Side-chain changes in a minibinder against a Parnassius mnemosyne FP protein

A helical tyrosine, with lysine and arginine side chains on the neighbouring turns, marked the site studied on the FP protein N-terminal domain-containing protein of Parnassius mnemosyne. All structures and binding outcomes described here were computed, not measured.

Target sequence: MEQRTLSCSLEISGITSNVKANEVTITQEIAKKLDLDTGSIVCARRLPTRRENPGNIIVELRSKDARDQWIEAGKKAQLTLSVFGKNVPSEEAGIRIFIREALSPYMKTLYYNARNSLKTSHKYVWCKNGLIYCRKTDDSKVLIIRSNQDISKLLE

Starting binder, 63 residues: MDEDEEDYLEDEFYDLYELYQYFGLELGNEEAKKDIKKEFLELLKKYNSKRLREFYELFFLKN

Backbone model:
């Protein structure tokens, strides 16, 4: 349920504190570099952290189609922090800006639990399009993990 | 090809970074932070990617 409400949301990583702008302005500049419609942006904010370093920027877009377009454009363009100009120290210029689907706290927790619990028995554990998958060997079927109970059953 | 494989590796790497931000930095769980960092290092060894190694150094050596 919570992951469904994030179907129009993405996370932007790689934006360090040396990029001096609010989250919406940063997101608008990225959109311009990717030739995307800035009008699709509903809101943008930093995810909280318990440290001084900024968290990822979570962006809500007007539609899932717009969100998917942004993710695809970000993957193709392979932007680095250098797009924000000379304000960026040379040692940070190569940091990749990455645009990924947003995951709910529930899905982040489930994915972490799945990776940690299954790492010794399963060759592959991954997350895509709001779903968590695992595969025991190269010859095994792909399974979907929907809850901690699914993890427990795989460990039996 | 190799570029497609690098894209899949980047996806997994950035997924781990998203988890790192949540558990390590948002929740302050130092054990999870350490565990996820170790997983990044194992991934770097497995795939030997210069781009991912540079990412790790820029993101994690400050934290």
């Amino acid at each position: 349920m919570e992951q469904r409400t994030l179907s129009c949301s993405l996370e932007i990583s790689g934006i360090t504190s040396n990029v001096k702008a609010n989250e919406v302005t940063i997101t608008q500049e990225i959109a311009k570099k990717l030739d995307l419609d800035t009008g699709s942006i509903v809101c943008a904010r930093r995810l909280p952290t318990r440290r001084e370093n900024p968290g990822n920027i979570i962006v809500e877009l007007r539609s899932k189609d717009a969100r998917d377009q942004w993710i695809e454009a970000g993957k193709k363009a392979q932007l680095t922090l250098s797009v924000f100009g000379k304000n960026v120290p040379s040692e940070e210029a190569g940091i990749r800006i990455f645009i990924r689907e947003a995951l709910s706290p529930y899905m982040k927790t489930l994915y972490y639990n799945a990776r940690n619990s299954l790492k010794t028995s399963h060759k592959y554990v991954w997350c895509k399009n709001g779903l968590i998958y695992c595969r025991k060997t190269d010859d095994s079927k792909v399974l979907i993990i929907r809850s901690n109970q699914d993890i427990s059953k795989l460990l039996e | 090809m190799d570029e497609d494989e690098e894209d899949y590796l980047e996806d997994e790497f950035y997924d781990l970074y998203e988890l790192y931000q949540y558990f390590g930095l948002e929740l302050g769980n130092e054990e999870a932070k350490k565990d996820i960092k170790k997983e990044f290092l194992e991934l770097l060894k497995k795939y030997n990617s210069k781009r991912l190694r540079e990412f790790y150094e820029l993101f994690f050596l400050k934290n």

The binder's first helix ran across target Arg100, Lys108 and Tyr111. Its second helix met that tyrosine, target Tyr112, and its third lay near target Ile95 and Arg96. Each candidate was made from the running best, initially the starting binder.

After p.Tyr22Glu and p.Asp35Leu, candidate 1 showed a large loss in predicted affinity and was discarded. Binder Tyr22 had rested against target Pro105 and Lys108, while binder Asp35 had hydrogen-bonded to target Tyr112. The candidate could not be placed reliably, and losing the ring, the hydrogen bond or both may have been responsible.

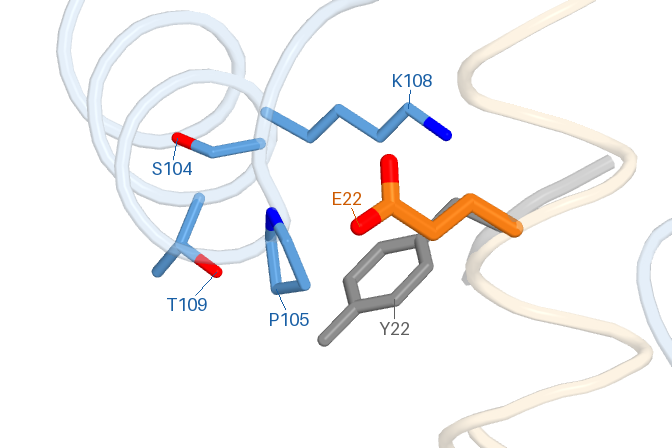
Binder p.Tyr22Glu near target Pro105 and Lys108, with the old side chain gray, the new one orange and target residues blue. These views use one predicted model apiece and draw its polar contacts as dashes; only those that persist from model to model count as bonds in the text.

It seemed that p.Asp15Glu and p.Leu58Ala left the predicted affinity of candidate 2 far lower, and neither was kept. Binder Asp15 had formed a salt bridge with target Arg100 and touched Tyr111, and binder Leu58 had contacted target Ile95. No dependable complex emerged. Glutamate preserved the charge, but its extra length may have spoiled the fit, while alanine removed nonpolar surface.

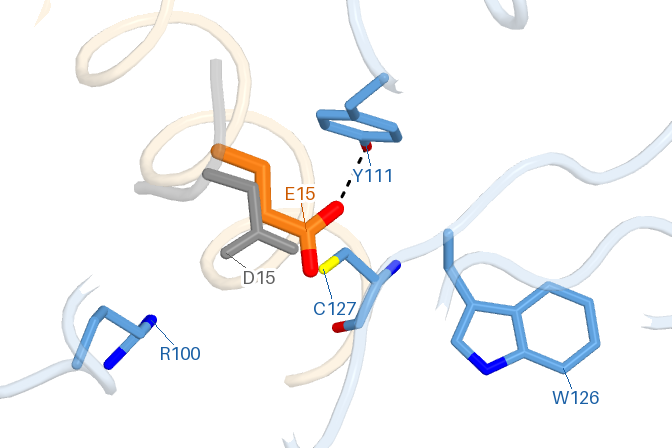
Binder p.Asp15Glu near target Arg100 and Tyr111.

If p.Tyr14Met, p.Leu16Met and p.Leu19Val were made, as in candidate 3, binding was predicted to be severely compromised. In the running best, which was retained, these first-helix positions lay respectively against target Phe98 and Arg100, against Arg115, and among Lys108, Tyr111 and Tyr112. The candidate's placement was uncertain. Loss of a flat ring and the shorter, less helix-friendly valine were both plausible causes.

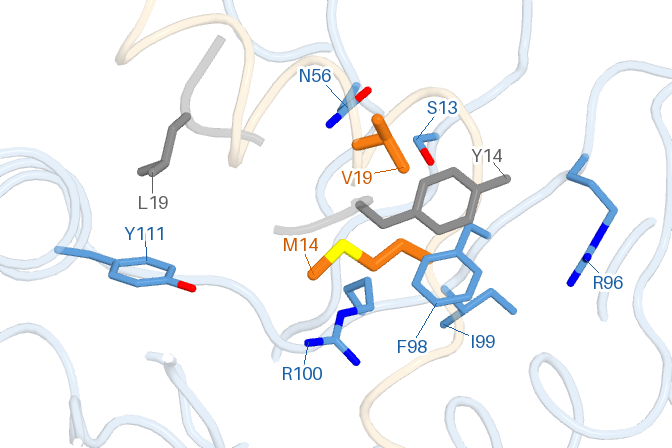
Binder p.Tyr14Met and p.Leu19Val near target Phe98, Arg100 and Tyr111.

Candidate 4 combined p.Glu18Gln, p.Tyr22Phe and p.Asp35Asn, which seemed to help predicted binding, and it became the running best. Binder Glu18 had sat close to the like charge of target Glu11. Neutral Gln18 instead hydrogen-bonded to it, and bonded to the target backbone at Glu101 rather than Leu103. Binder Phe22 still covered target Pro105 and Lys108, and binder Asn35 added packing to its hydrogen bond with target Tyr112. Relief of repulsion was a reasonable explanation, although no change was tested alone.

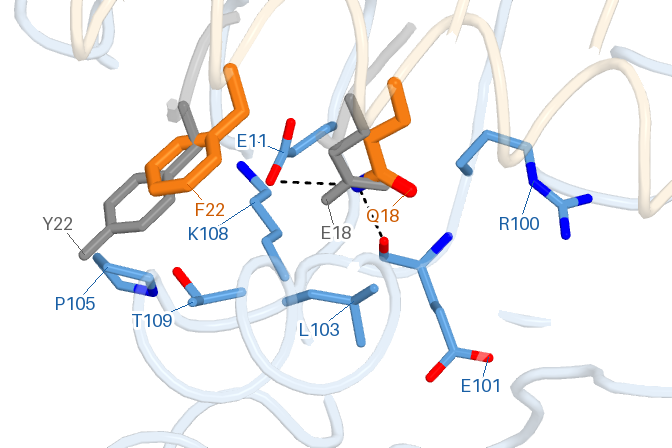
Binder p.Glu18Gln and p.Tyr22Phe near target Glu11, Glu101, Pro105 and Lys108.

According to the model, p.Ala32Trp and p.Asn35Leu likely diminished binding, and candidate 5 was set aside. Both second-helix positions faced target Tyr112. Tryptophan touched it as alanine had, finding no further partner, whereas leucine gave up the hydrogen bond and only grazed the ring. This suggested that a polar partner suited the tyrosine better than added bulk.

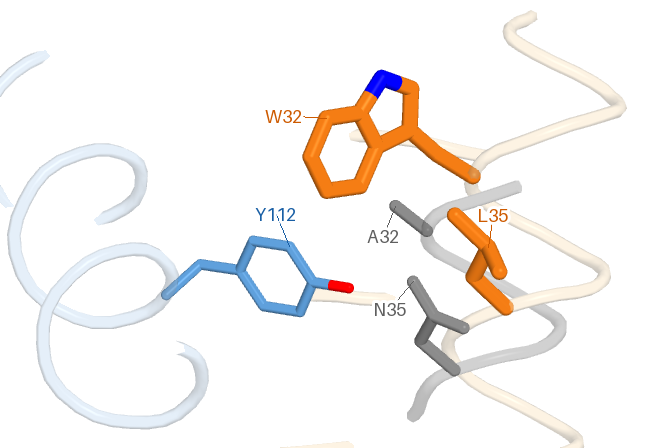
Binder p.Ala32Trp and p.Asn35Leu beside target Tyr112.

With p.Asp11Thr and p.Gln18His included, candidate 6 was predicted to underperform the running best by a wide margin. Binder Asp11 had formed salt bridges with target Lys75 and Arg100, but uncharged threonine held no lasting contact. Binder His18 hydrogen-bonded to and leaned on target Arg100, abandoning Glu11, Glu101 and Lys108, and binder Tyr14 lost its contact with that arginine. Either the missing charge or this rearrangement could have been costly.

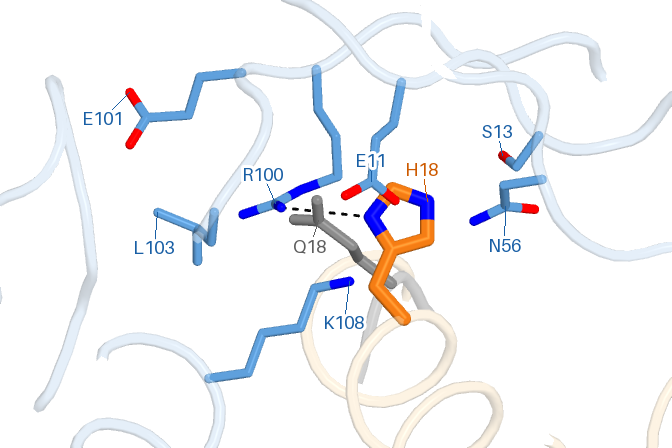
Binder p.Gln18His near target Glu11, Arg100, Glu101 and Lys108.

After p.Leu16Tyr, p.Phe22Leu and p.Leu27Arg, candidate 7 showed a steep loss in computed affinity and was dropped. Binder Leu16 had touched target Arg115, binder Phe22 had covered target Pro105 and Lys108, and binder Leu27 had made a backbone hydrogen bond to target Arg50. No credible arrangement was found. Removing the ring or bringing arginine near a basic loop may have contributed.

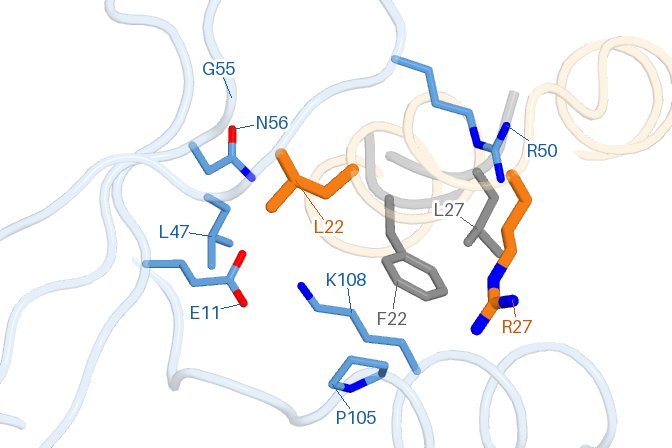
Binder p.Phe22Leu and p.Leu27Arg near target Arg50, Pro105 and Lys108.

It appeared that p.Phe22Leu and p.Leu25Tyr left modelled affinity much lower, so candidate 8 was rejected. Binder Leu25 had paired its backbone with that of target Arg50 and rested on Arg51. The new contacts could not be established. A second failure with leucine at binder position 22 pointed towards the missing ring, though the larger tyrosine might also have disturbed the loop contacts.

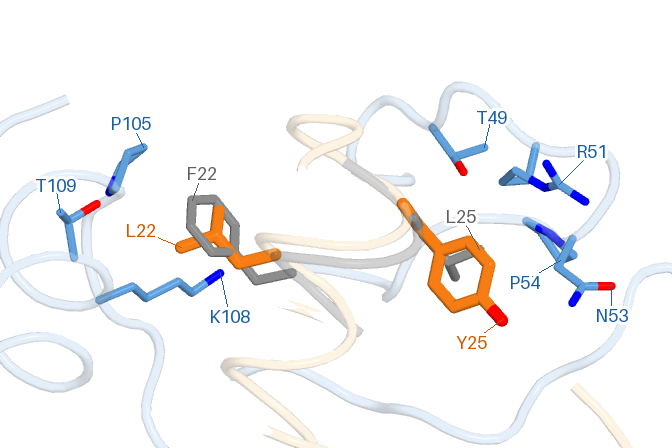
Binder p.Leu25Tyr and p.Phe22Leu near target Arg51, Pro105 and Lys108.

If p.Glu12Thr and p.Leu58Glu were made, binding was expected to improve, and candidate 9 became the running best. In the third helix, binder position 58 exchanged a contact with target Gly94 for a salt bridge with Arg96. In the first, Thr12 surrendered the salt bridge with target Arg115 and scarcely reached it. Binder Asp11 also lost its bridge to target Arg100, and binder Leu16 and Tyr17 drew away from target Arg115 and Ser13. The new charge pair may have outweighed these losses, but its effect was not isolated.

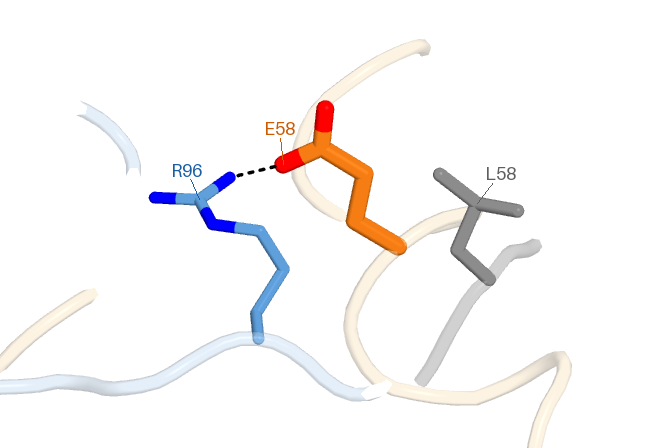
Binder p.Leu58Glu beside target Arg96.

Candidate 10 carried p.Tyr8Trp and p.Glu26Trp, which seemed to hurt predicted binding and were not kept. Binder Trp8 stayed against target Tyr124 but lacked tyrosine's hydrogen bond to the Val125 backbone. Binder Trp26 engaged target Pro48 and Thr49 at the expense of the Lys108 salt bridge and the backbone bond to Arg50. Neighbouring binder Leu25 lost its hold on target Thr49 to Arg51. Extra packing by binder Leu16 and Phe23 apparently did not compensate.

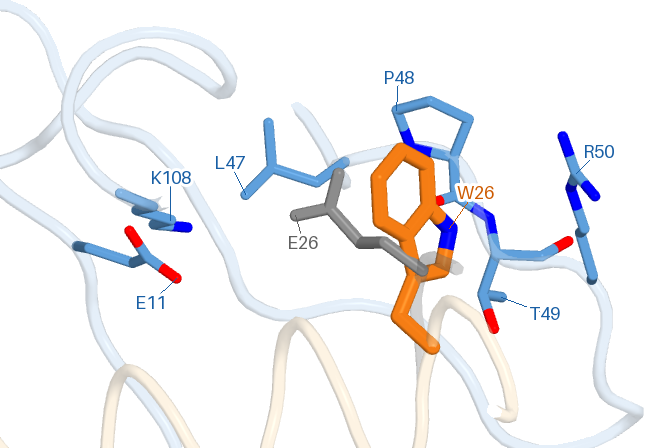
Binder p.Glu26Trp near target Pro48, Thr49, Arg50 and Lys108.

The model indicated that p.Leu16His and p.Phe22Lys likely diminished binding greatly, and candidate 11 was discarded. It had no well-defined position on the target. Because binder Leu16 had by then only brushed target Arg115, suspicion fell more on the lysine, which replaced a ring with a positive charge beside target Lys108.

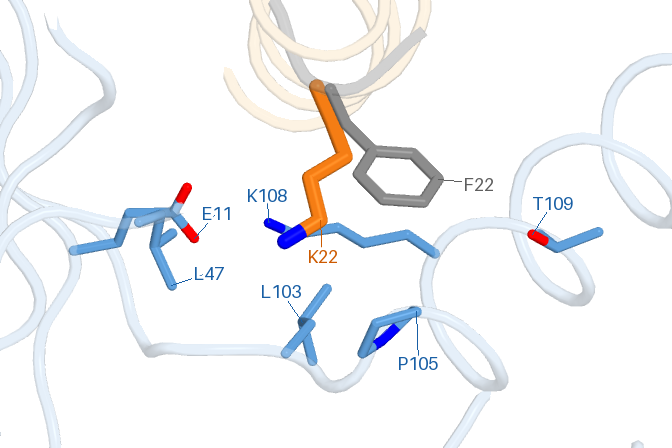
Binder p.Phe22Lys near target Pro105 and Lys108.

With p.Leu19Phe, p.Phe23Asn and p.Gly24Trp present, candidate 12 was predicted to fall far short of the running best. Binder Leu19 had nestled among target Lys108, Tyr111 and Tyr112, binder Phe23 had met the same Tyr112, and binder Gly24 had made a backbone hydrogen bond to target Arg51. Crowding or lost nonpolar contact may have mattered, but without a reliable complex these could not be distinguished.

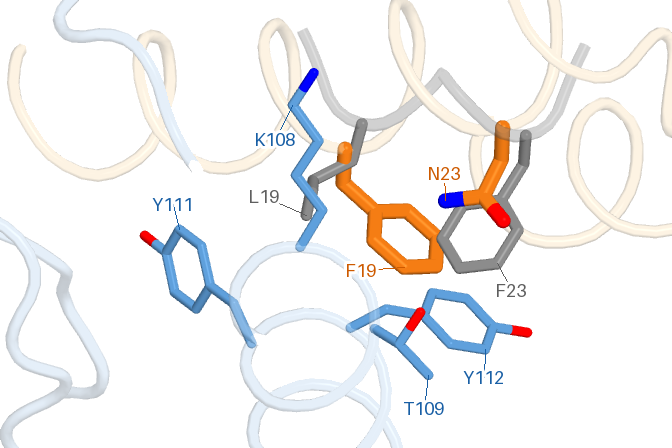
Binder p.Leu19Phe and p.Phe23Asn near target Lys108, Tyr111 and Tyr112.

After p.Tyr8Leu and p.Asp15Tyr, candidate 13 showed a large drop in predicted affinity and was not pursued. Binder Tyr8 had engaged target Tyr124 and the Val125 backbone, and binder Asp15 had linked target Arg100 and Tyr111 through a salt bridge and a hydrogen bond. The new geometry was unresolved, but leucine lacked the hydroxyl and tyrosine the charge that these interactions presumably needed.

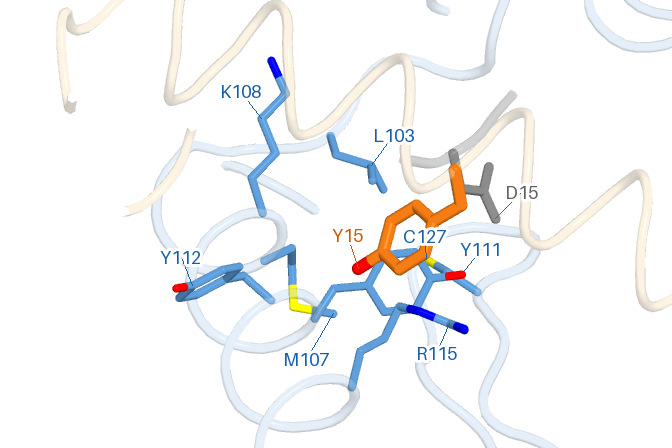
Binder p.Asp15Tyr near target Lys108, Tyr111 and Arg115.

It seemed that p.Gln18His and p.Glu39Asp left predicted affinity about where it was, and candidate 14 was not adopted. This time binder His18 kept the hydrogen bond to target Glu11. Binder Asp39 preserved the salt bridge with target Arg115 and also touched Lys119. Elsewhere, binder Tyr8 gained a bond to target Arg115, while binder Glu30 lost its bridge to target Arg51. Tolerance of histidine here cast suspicion on p.Asp11Thr in candidate 6, although the backgrounds differed.

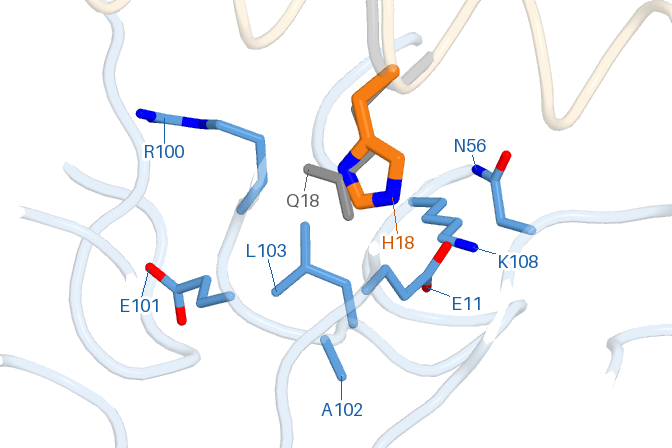
Binder p.Gln18His near target Glu11, Glu101 and Lys108.

If p.Tyr17Trp and p.Leu27Gln were made, as in candidate 15, modelled binding was essentially untouched, and the running best stood. Binder position 17 went from lying on target Phe98 to skimming Ser13, and binder position 27 lost its backbone hydrogen bond to target Arg50. Neither original contact appeared essential.

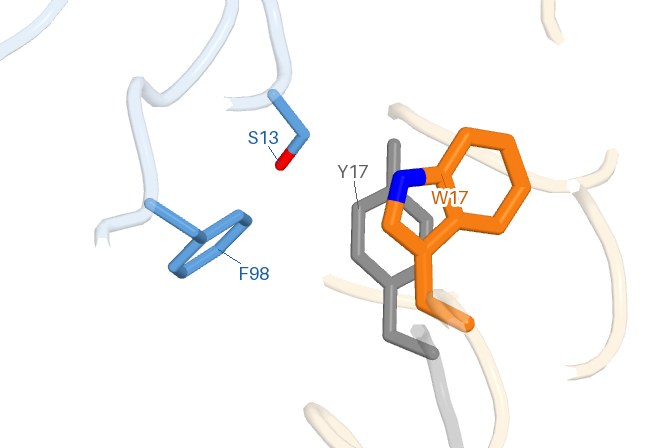
Binder p.Tyr17Trp near target Ser13 and Phe98.

Candidate 16 introduced p.Phe22Gln, p.Glu26Ser and p.Leu27Gln, which seemed to hurt predicted binding badly and were dropped. No trustworthy complex was obtained. Since binder Gln27 had just been tolerated, the likelier causes were removal of the ring on target Pro105 and Lys108, of the acid paired with that lysine, or of both.

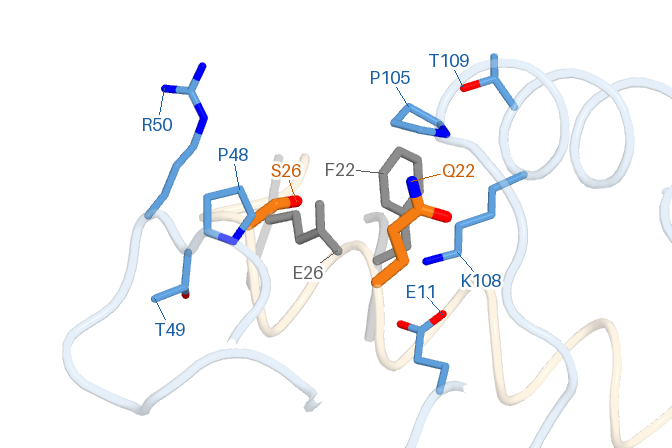
Binder p.Glu26Ser and p.Phe22Gln near target Arg50, Pro105 and Lys108.

By the model's account, p.Phe23Leu and p.Glu26Leu likely had little effect on binding, and candidate 17 was not carried forward. Binder Leu23 still met target Tyr112. Binder Leu26 touched target Pro48 and kept the backbone bond to Arg50, shedding both the Lys108 salt bridge and a like-charge approach to Glu11. Binder Asp11 regained target Arg100, while binder Leu25 and Leu27 each lost a backbone bond. These gains and losses may have cancelled.

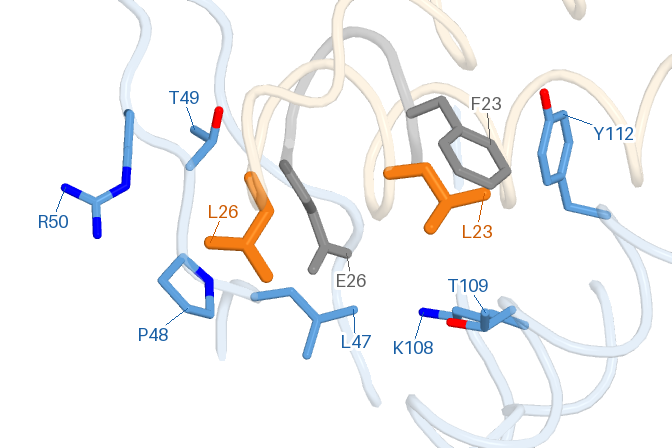
Binder p.Glu26Leu and p.Phe23Leu near target Pro48, Arg50, Lys108 and Tyr112.

With p.Glu54Lys and p.Phe59Ala included, candidate 18 was predicted to outbind the running best, and replaced it. Both changes lay in the third helix. Binder Glu54 had lacked a steady partner, and lysine only grazed target Gln78. Binder Ala59 touched target Phe98, as phenylalanine had. Hydrogen bonds from binder Gln21 and Leu27 to target Asn56 and Arg50 disappeared. The contacts did not explain the gain.

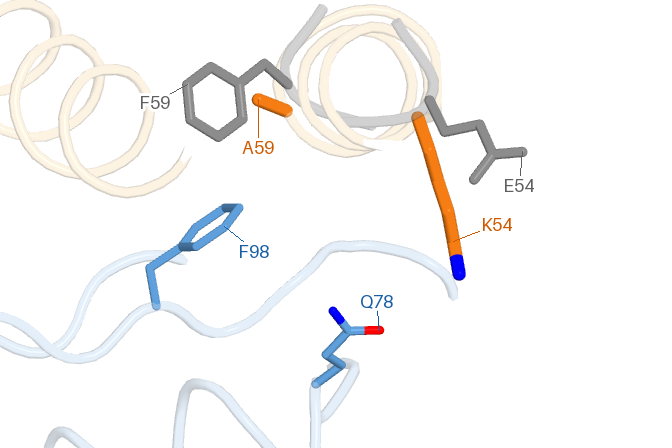
Binder p.Phe59Ala and p.Glu54Lys near target Gln78 and Phe98.

Candidate 18 was the best overall, with a confidently modelled interface and far better predicted binding than the starting binder. It carried p.Glu12Thr, p.Glu18Gln, p.Tyr22Phe, p.Asp35Asn, p.Glu54Lys, p.Leu58Glu and p.Phe59Ala.

Final sequence: MDEDEEDYLEDTFYDLYQLYQFFGLELGNEEAKKNIKKEFLELLKKYNSKRLRKFYEEAFLKN

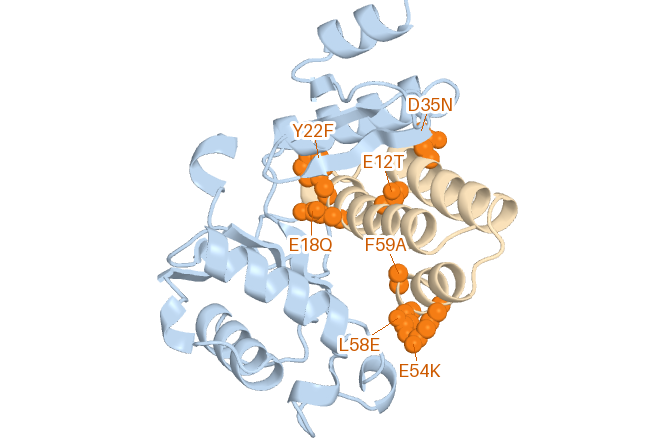
The final complex, with the target pale blue, the binder pale orange and side chains differing from the start as orange spheres.

The predictions favored an interface carried by the binder's first helix, with Tyr14 against target Phe98 and Arg100, leucine at position 19 among target Lys108, Tyr111 and Tyr112, and an aromatic ring at position 22 over target Pro105 and Lys108. Around this core, acids at binder positions 11, 15, 39 and 58 paired with target Lys75, Arg100, Arg115 and Arg96, respectively. Binder position 18, facing target Glu11, appeared better served by a neutral hydrogen-bonding side chain. Target Tyr112 suited nonpolar neighbours at binder positions 23, 32 and 36 and a small polar partner at 35.

The predictions argued against nonaromatic residues at binder position 22, replacing binder Asp11, Asp15 or Leu19, and sacrificing the hydrogen bonds of binder Tyr8 and Asn35 or the backbone pairing of binder Leu25 with target Arg50. Because every candidate combined changes, each of these preferences remained an inference.